# Nanobody swaps against an Ogr/Delta-type zinc finger protein

The target is a zinc finger Ogr/Delta-type domain-containing protein from Alteromonadales.

Target sequence: MSNTKFSESCYLCNSDSNYIKTDNEKKRHYLCSNENCGEYEISLSAMEHLIHNNDFKSQLLPLAKRCKGTDGLLKISVKGTAIEAKVRPRAEV

Starting nanobody, numbered sequentially along the chain: QVQLVESGGGLVQPGGSLRLSCAASGFTLSNYPMIWVRQAPGKGPEWIAYIFGRVIAYRDDSTKGRFTISRDNAKNTLYLQMTSLKPEDTALYYCARWSSTRNLIDYRGPGTQVTVSS

Predicted structure:
Amino acid sequence: MSNTKFSESCYLCNSDSNYIKTDNEKKRHYLCSNENCGEYEISLSAMEHLIHNNDFKSQLLPLAKRCKGTDGLLKISVKGTAIEAKVRPRAEV
Amino acid sequence: QVQLVESGGGLVQPGGSLRLSCAASGFTLSNYPMIWVRQAPGKGPEWIAYIFGRVIAYRDDSTKGRFTISRDNAKNTLYLQMTSLKPEDTALYYCARWSSTRNLIDYRGPGTQVTVSS
Repeated sequence: MSNTKFSESCYLCNSDSNYIKTDNEKKRHYLCSNENCGEYEISLSAMEHLIHNNDFKSQLLPLAKRCKGTDGLLKISVKGTAIEAKVRPRAEV
Repeated sequence: QVQLVESGGGLVQPGGSLRLSCAASGFTLSNYPMIWVRQAPGKGPEWIAYIFGRVIAYRDDSTKGRFTISRDNAKNTLYLQMTSLKPEDTALYYCARWSSTRNLIDYRGPGTQVTVSS
């Protein structure tokens, strides 16, 4: 709904970034400026699960970079009590 | 010397299952992002599964949850379990090491052929 961009450090790599709130503000779509990071959508629940897990964040970075400029979007969420990462087409049906 | 060697492909009927293996030497699998890629005749390569450390991800539009990537660190071997196979899964499957710095595959195996035919 909102097209408002928020300027904030990238959740995965802490570089300069912007995000857009998605899914009734339950998720954030980050547009990271770091050449070694990229574009991804992450749920607020997943952010809480990952807040102090820098290894897991660094292990997601290559995938975020791979998706930059492609038709695939990295989506990070919680399934049950675990983190789930998927790459989905940007045009969700 | 970095080397990746796939095995486990073959001819299988629709609805069948196969487990592909990728034996790695010259590096420790768990220290690198690894992917499975497939290439059907006349088509470009398509990555389908990713593993790096504890992160596993799939290209969900292509496999629809039918494929599972895993790793055996003791054997330095990567796996792809495939179920509910369809004719459109027919392709050369290879494992590859991903260079995140260069955003490209820096090493791959020769691949193993999977043919799904009735």

All structures and changes in binding described here are computed predictions, not experimental observations.

## Variant 1

Q: What does R102D, in CDR3, do to the starting nanobody?

A: The variant is expected to be a stronger binder. R102 has no lasting contact with the target, while D102 grazes target K65. Replacing a positive charge with a negative one near a lysine probably helps. This becomes the template, the best design so far, on which further swaps are made.

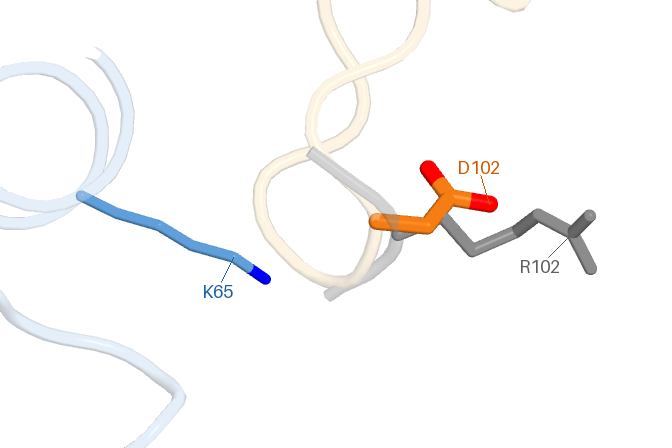
R102D beside target K65, with the old side chain gray, the new one orange and the target blue. These views use one predicted model apiece and draw its polar contacts as dashes; the description keeps to bonds found in a majority of the models.

## Variant 2

Q: How does the CDR2 swap R54G compare with the template?

A: It is expected to be about as strong a binder. The arginine's hydrogen bond to target N53 and contact with target F56 disappear, but glycine keeps the backbone hydrogen bond to target Q59. The side chain seems to add little overall. The template stays as it is.

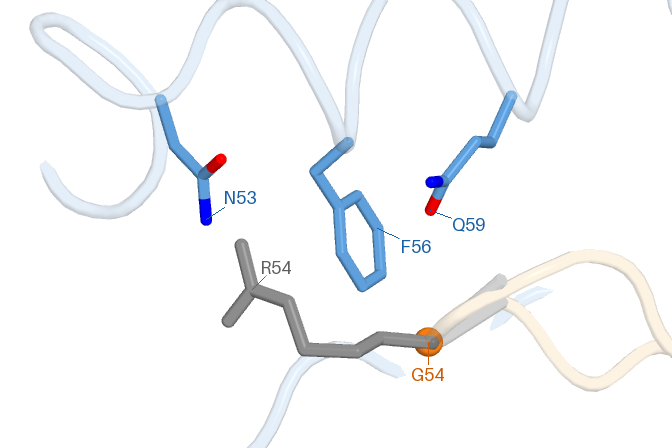
R54G with target N53, F56 and Q59.

## Variant 3

Q: What if R54G comes with F52Y in CDR2 and N103A in CDR3?

A: A stronger binder is expected, and all three swaps enter the template. Y52 lies against target Q59 and P62, as F52 does, and A103 keeps the asparagine's contacts with target K65 and R66. R54G is neutral alone, which points toward the other swaps or the combination, but the contacts do not explain the gain.

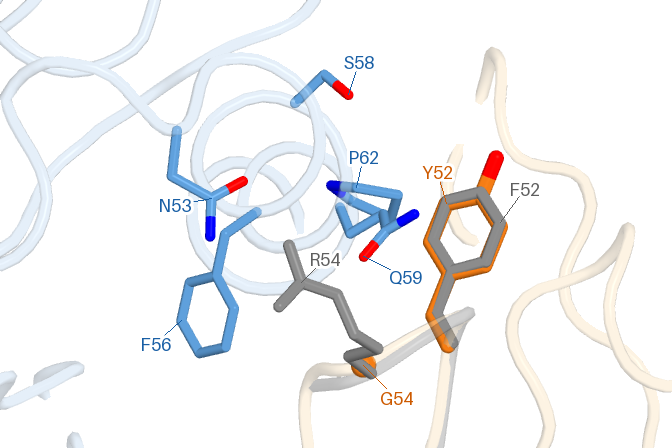
F52Y and R54G with target N53, F56, S58, Q59 and P62.

## Variant 4

Q: What follows from S100T, T101S and D102Y, side by side in CDR3?

A: This is expected to be a far weaker binder, so the template stands. In the template, T101 hydrogen-bonds through its backbone to target K65, while S100 and D102 brush target P62 and K65, respectively. The variant cannot be placed reliably on the target. Losing the negative charge near the lysine may contribute, though no swap is isolated.

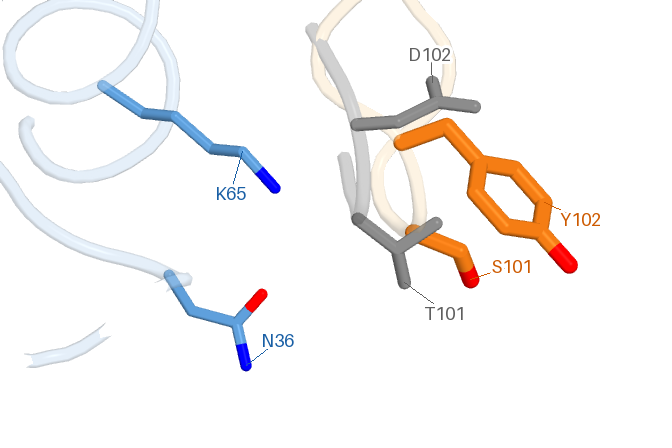
T101S and D102Y laid onto the template's pose, with target N36 and K65.

## Variant 5

Q: How does P33V in CDR1 fare alongside Y50W and Y52Q in CDR2?

A: The result is expected to be a much weaker binder and is dropped. All three original residues touch target P62, and binder Y50 also hydrogen-bonds to the backbone of target Q59. No trustworthy bound structure emerges, perhaps because the rings surrounding that proline all change at once.

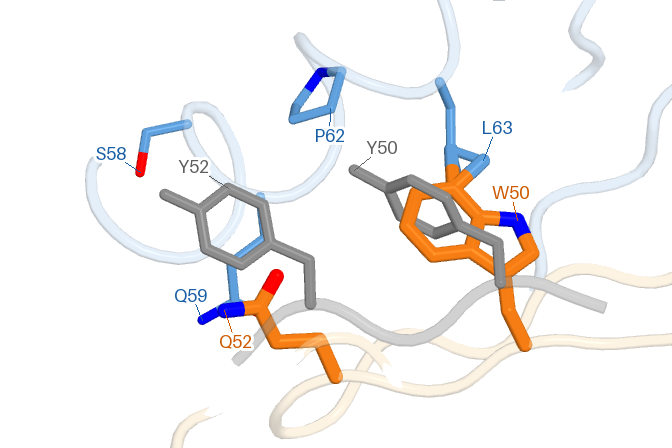
Y50W and Y52Q with target S58, Q59, P62 and L63.

## Variant 6

Q: What about Y52F in CDR2 with S100D and D102E in CDR3?

A: Together they are expected to make a weaker binder, and none is kept. F52 retains the contacts with target Q59 and P62, D100 sits more closely against that proline than serine does, and E102 still only skims target K65. Losing the hydroxyl or partly burying an acid could be costly, but the contacts do not settle the cause.

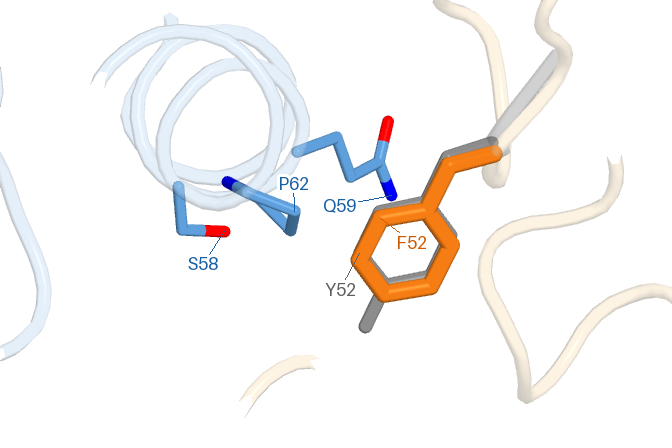
Y52F with target S58, Q59 and P62.

## Variant 7

Q: What is the effect of P33W, G54I and W98E, one in each CDR?

A: A far weaker binder is expected, leaving the template in place. There, P33 meets target P62, G54 hydrogen-bonds to target Q59, and W98 covers target L63 and R66. The variant has no dependable placement. Added bulk at two small residues and a charge facing the leucine are all plausible causes.

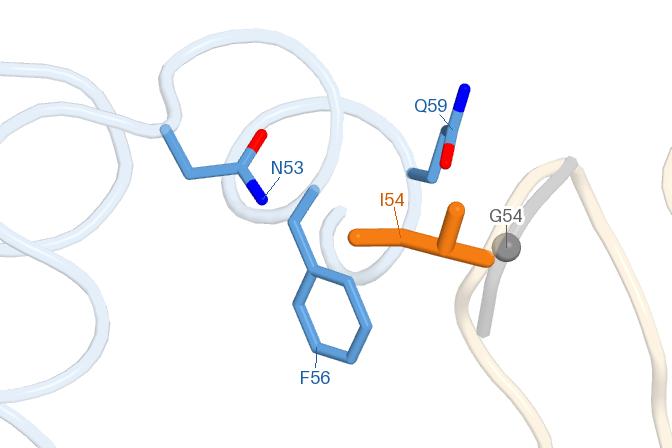
G54I laid onto the template's pose, with target N53, F56 and Q59.

## Variant 8

Q: How does CDR2 respond to Y50W, V55Y and A57R?

A: The variant is expected to be a much weaker binder and is set aside. The template's Y50, V55 and A57 meet a largely nonpolar surface that includes target F56, L60, L63 and A85. Three larger side chains, one charged, may not fit there, although no reliable structure is available to show it.

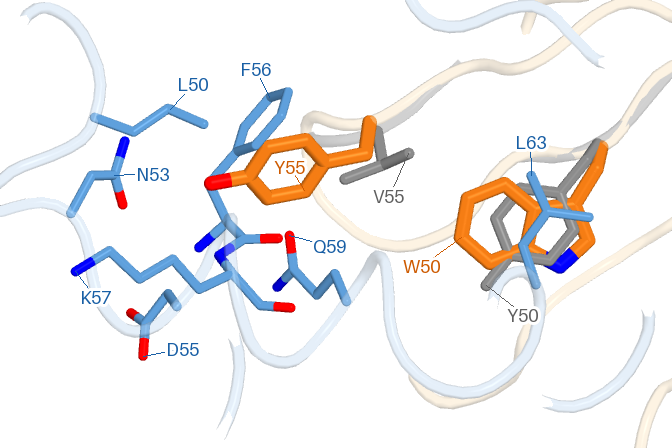
V55Y and Y50W laid onto the template's pose, with target residues including F56, Q59 and L63.

## Variant 9

Q: What does I56G, in CDR2, do?

A: It is expected to give a far weaker binder, so I56 stays. Either residue makes only glancing contact with target A85, which leaves the loss unexplained. Glycine may loosen the strand that positions binder V55, A57 and Y58.

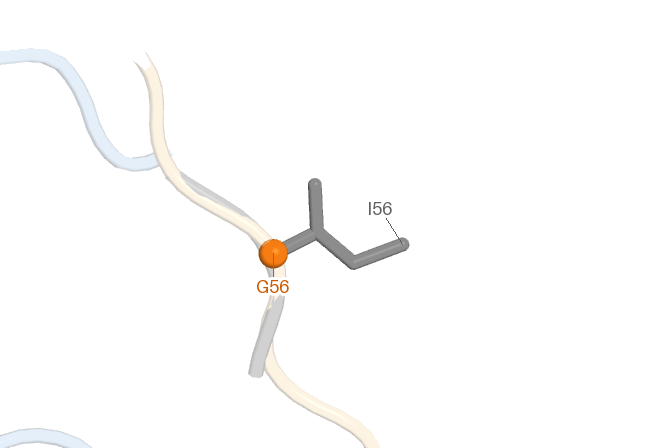
I56G, with no target residue near enough to draw.

## Variant 10

Q: What happens with the CDR2 swap Y50W alone?

A: A much weaker binder is expected, and the template keeps Y50. Tryptophan still reaches target L63 but loses the hydrogen bond to the backbone of target Q59 and the contact with target P62. Binder P33 also leaves that proline, while binder I56 gains a backbone hydrogen bond with target A85. The larger ring appears to shift the nanobody on the target helix.

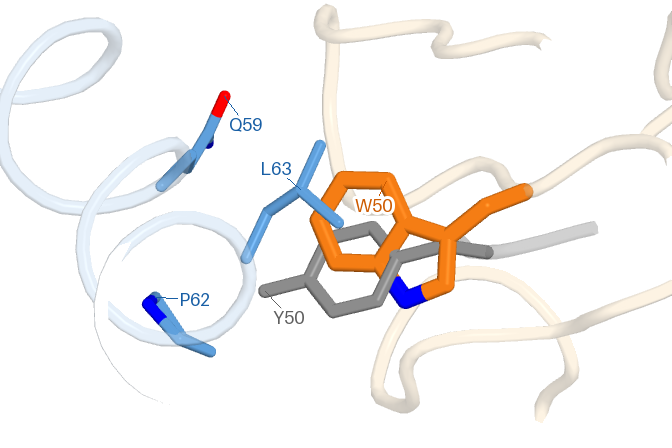
Y50W with target Q59, P62 and L63.

## Variant 11

Q: How does Y58L, in CDR2, compare?

A: This one is expected to be a weaker binder and is not adopted. Leucine preserves the backbone pairing with target V87, but binder A103 loses contact with target K65. The aromatic ring may support the binding geometry indirectly, as the local contact offers no explanation.

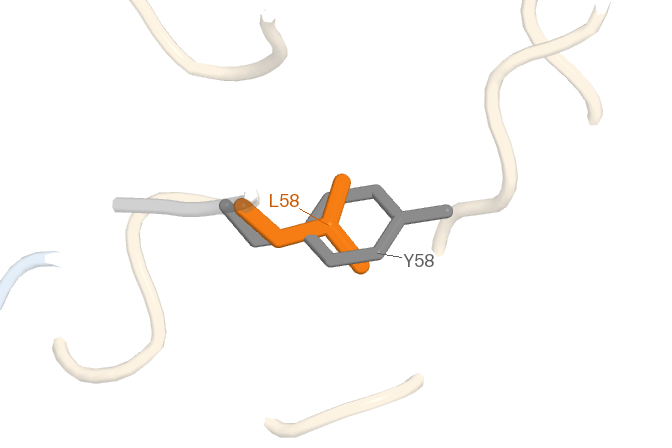
Y58L, with no target residue close enough to show.

## Variant 12

Q: What comes of Y52N in CDR2?

A: The nanobody is expected to be a far weaker binder, so the swap is discarded. Y52 rests against target Q59 and P62, whereas the variant finds no convincing position. A short, polar amide probably cannot replace a broad ring against proline.

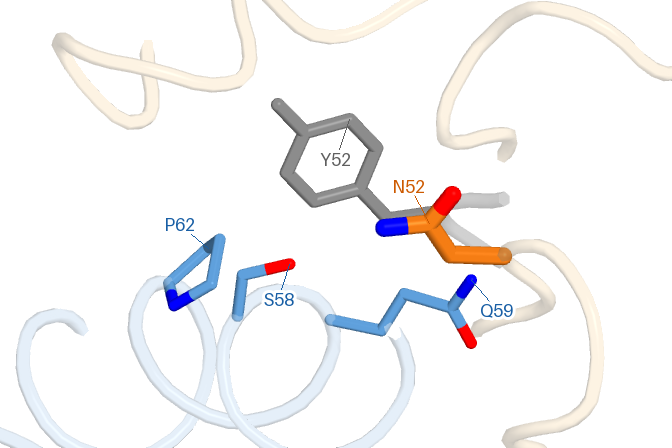
Y52N with target S58, Q59 and P62.

## Variant 13

Q: What does G53E, in the CDR2 turn, change?

A: It is expected to make a much weaker binder, and G53 is retained. Glycine lightly contacts target Q59, and glutamate also brushes target F56. New hydrogen bonds link binder Y50 to target Q59, and the backbones of binder G54 and I56 to target I83. However, binder P33 and Y52 both leave target P62, and G54 loses its bond to target Q59. The nanobody seems to slide into a position where new bonds cannot repay the lost contacts.

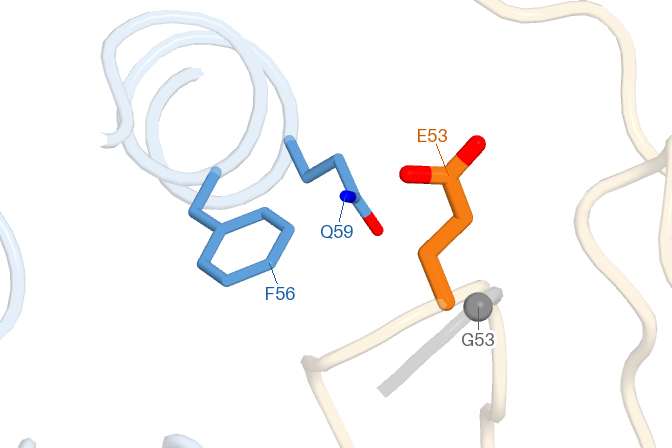
G53E with target F56 and Q59, the template laid onto the variant's pose.

## Variant 14

Q: How does Y52E, in CDR2, fare?

A: A far weaker binder is expected, and Y52 remains. No credible complex is predicted. Glutamate removes the ring that meets target Q59 and P62, and its charge is probably ill suited to the nonpolar proline.

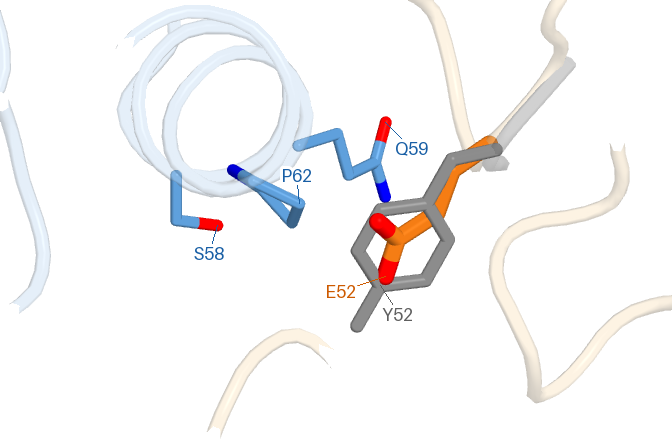
Y52E laid onto the template's pose, with target S58, Q59 and P62.

## Variant 15

Q: What do Y50F, Y52F and R59T do together in CDR2?

A: They are expected to produce a much weaker binder and are not carried forward. F50 keeps target L63 but loses target P62 and, lacking a hydroxyl, the bond to the backbone of target Q59. F52 holds the tyrosine's contacts. Binder R59's salt bridge to target D71 gives way to a faint contact between T59 and target V87. Either lost polar link could matter, but their effects cannot be separated.

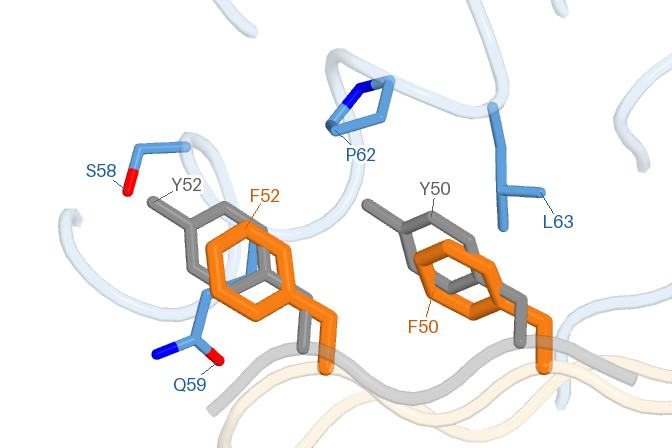
Y50F and Y52F with target S58, Q59, P62 and L63.

## Variant 16

Q: What is the outcome of A57L in CDR2?

A: It is expected to be a far weaker binder, so alanine stays. A57 sets its methyl group against target A85, while the variant's placement is uncertain. The space is probably too tight for leucine, which would also fit variant 8, where arginine is one of the swaps.

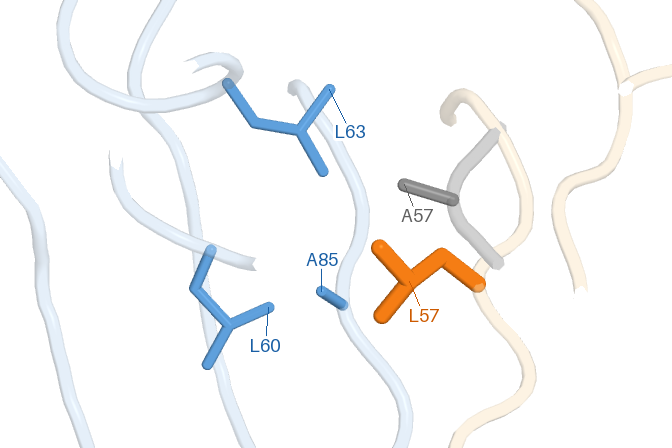
A57L with target L60, L63 and A85.

## Variant 17

Q: What does Y50I do in CDR2?

A: A much weaker binder is expected, and the template is unchanged. The variant yields no reliable bound structure. Isoleucine cannot supply tyrosine's hydrogen bond to target Q59, and its branched shape may fit target P62 and L63 poorly. Being nonpolar is apparently not enough here.

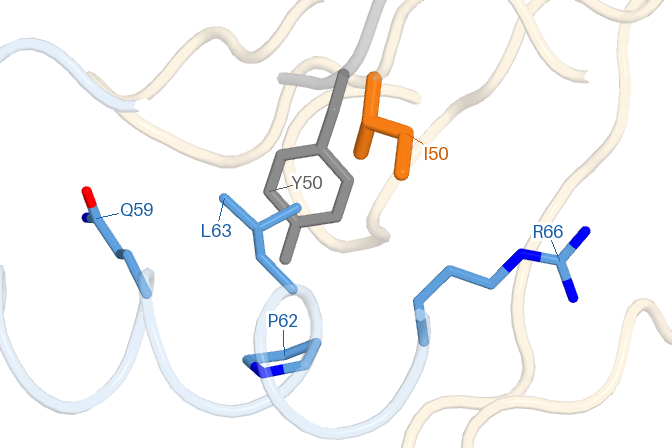
Y50I with target Q59, P62, L63 and R66.

## Variant 18

Q: How does the CDR2 combination Y50Q, Y52Q and R59H perform?

A: It is expected to be a far weaker binder and is left behind. Both rings facing target P62 are removed, along with the arginine that pairs with target D71. Flexible glutamines and a shorter, mostly neutral histidine seem poor substitutes, but the structure is uncertain and no single swap can be blamed.

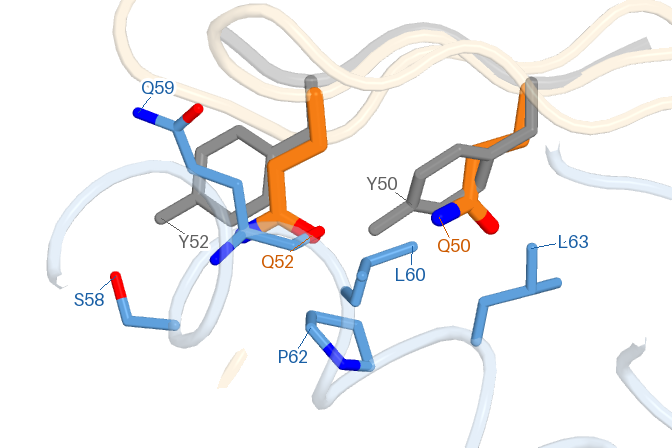
Y50Q and Y52Q laid onto the template's pose, with target S58, Q59, L60, P62 and L63.

## What this target wants

The best design is variant 3, carrying F52Y, R54G, R102D and N103A. It is expected to be a far stronger binder than the start, with moderate confidence in its modelled interface.

Final sequence: QVQLVESGGGLVQPGGSLRLSCAASGFTLSNYPMIWVRQAPGKGPEWIAYIYGGVIAYRDDSTKGRFTISRDNAKNTLYLQMTSLKPEDTALYYCARWSSTDALIDYRGPGTQVTVSS

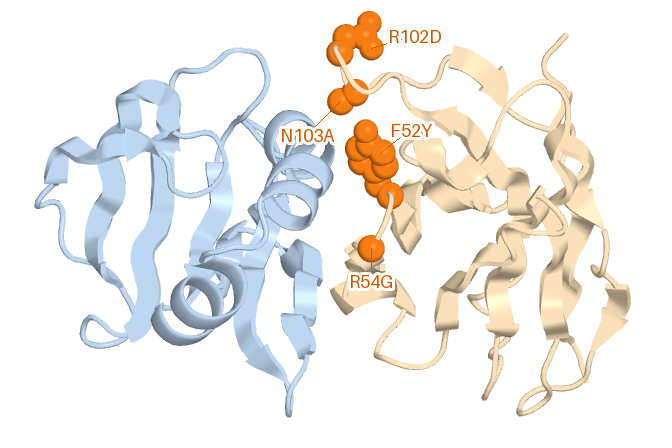
The final complex, with the target pale blue, the binder pale orange and side chains that differ from the start as orange spheres.

The predictions favor rings around the target helix bearing Q59, P62 and L63. Binder position 50 does best with tyrosine, which offers both a flat surface and a hydrogen bond. Position 52 favors an aromatic ring over asparagine or glutamate, though tyrosine's edge over phenylalanine is never isolated. Binder P33, W47, V55 and W98 supply the surrounding nonpolar contacts.

Along the target strand, the favored design sets a small A57 against target A85 and pairs the backbones of Y58 and D60 with target V87. Salt bridges join binder D60 to target K86 and R88, and binder R59 to target D71, though neither residue is swapped alone. Near target K65, aspartate is favored over arginine at binder position 102.

The predictions argue against enlarging binder Y50, G53 or A57 and against stripping the rings from positions 50 and 52. They also favor keeping binder I56 and Y58, whose side chains seem to matter despite little direct contact with the target.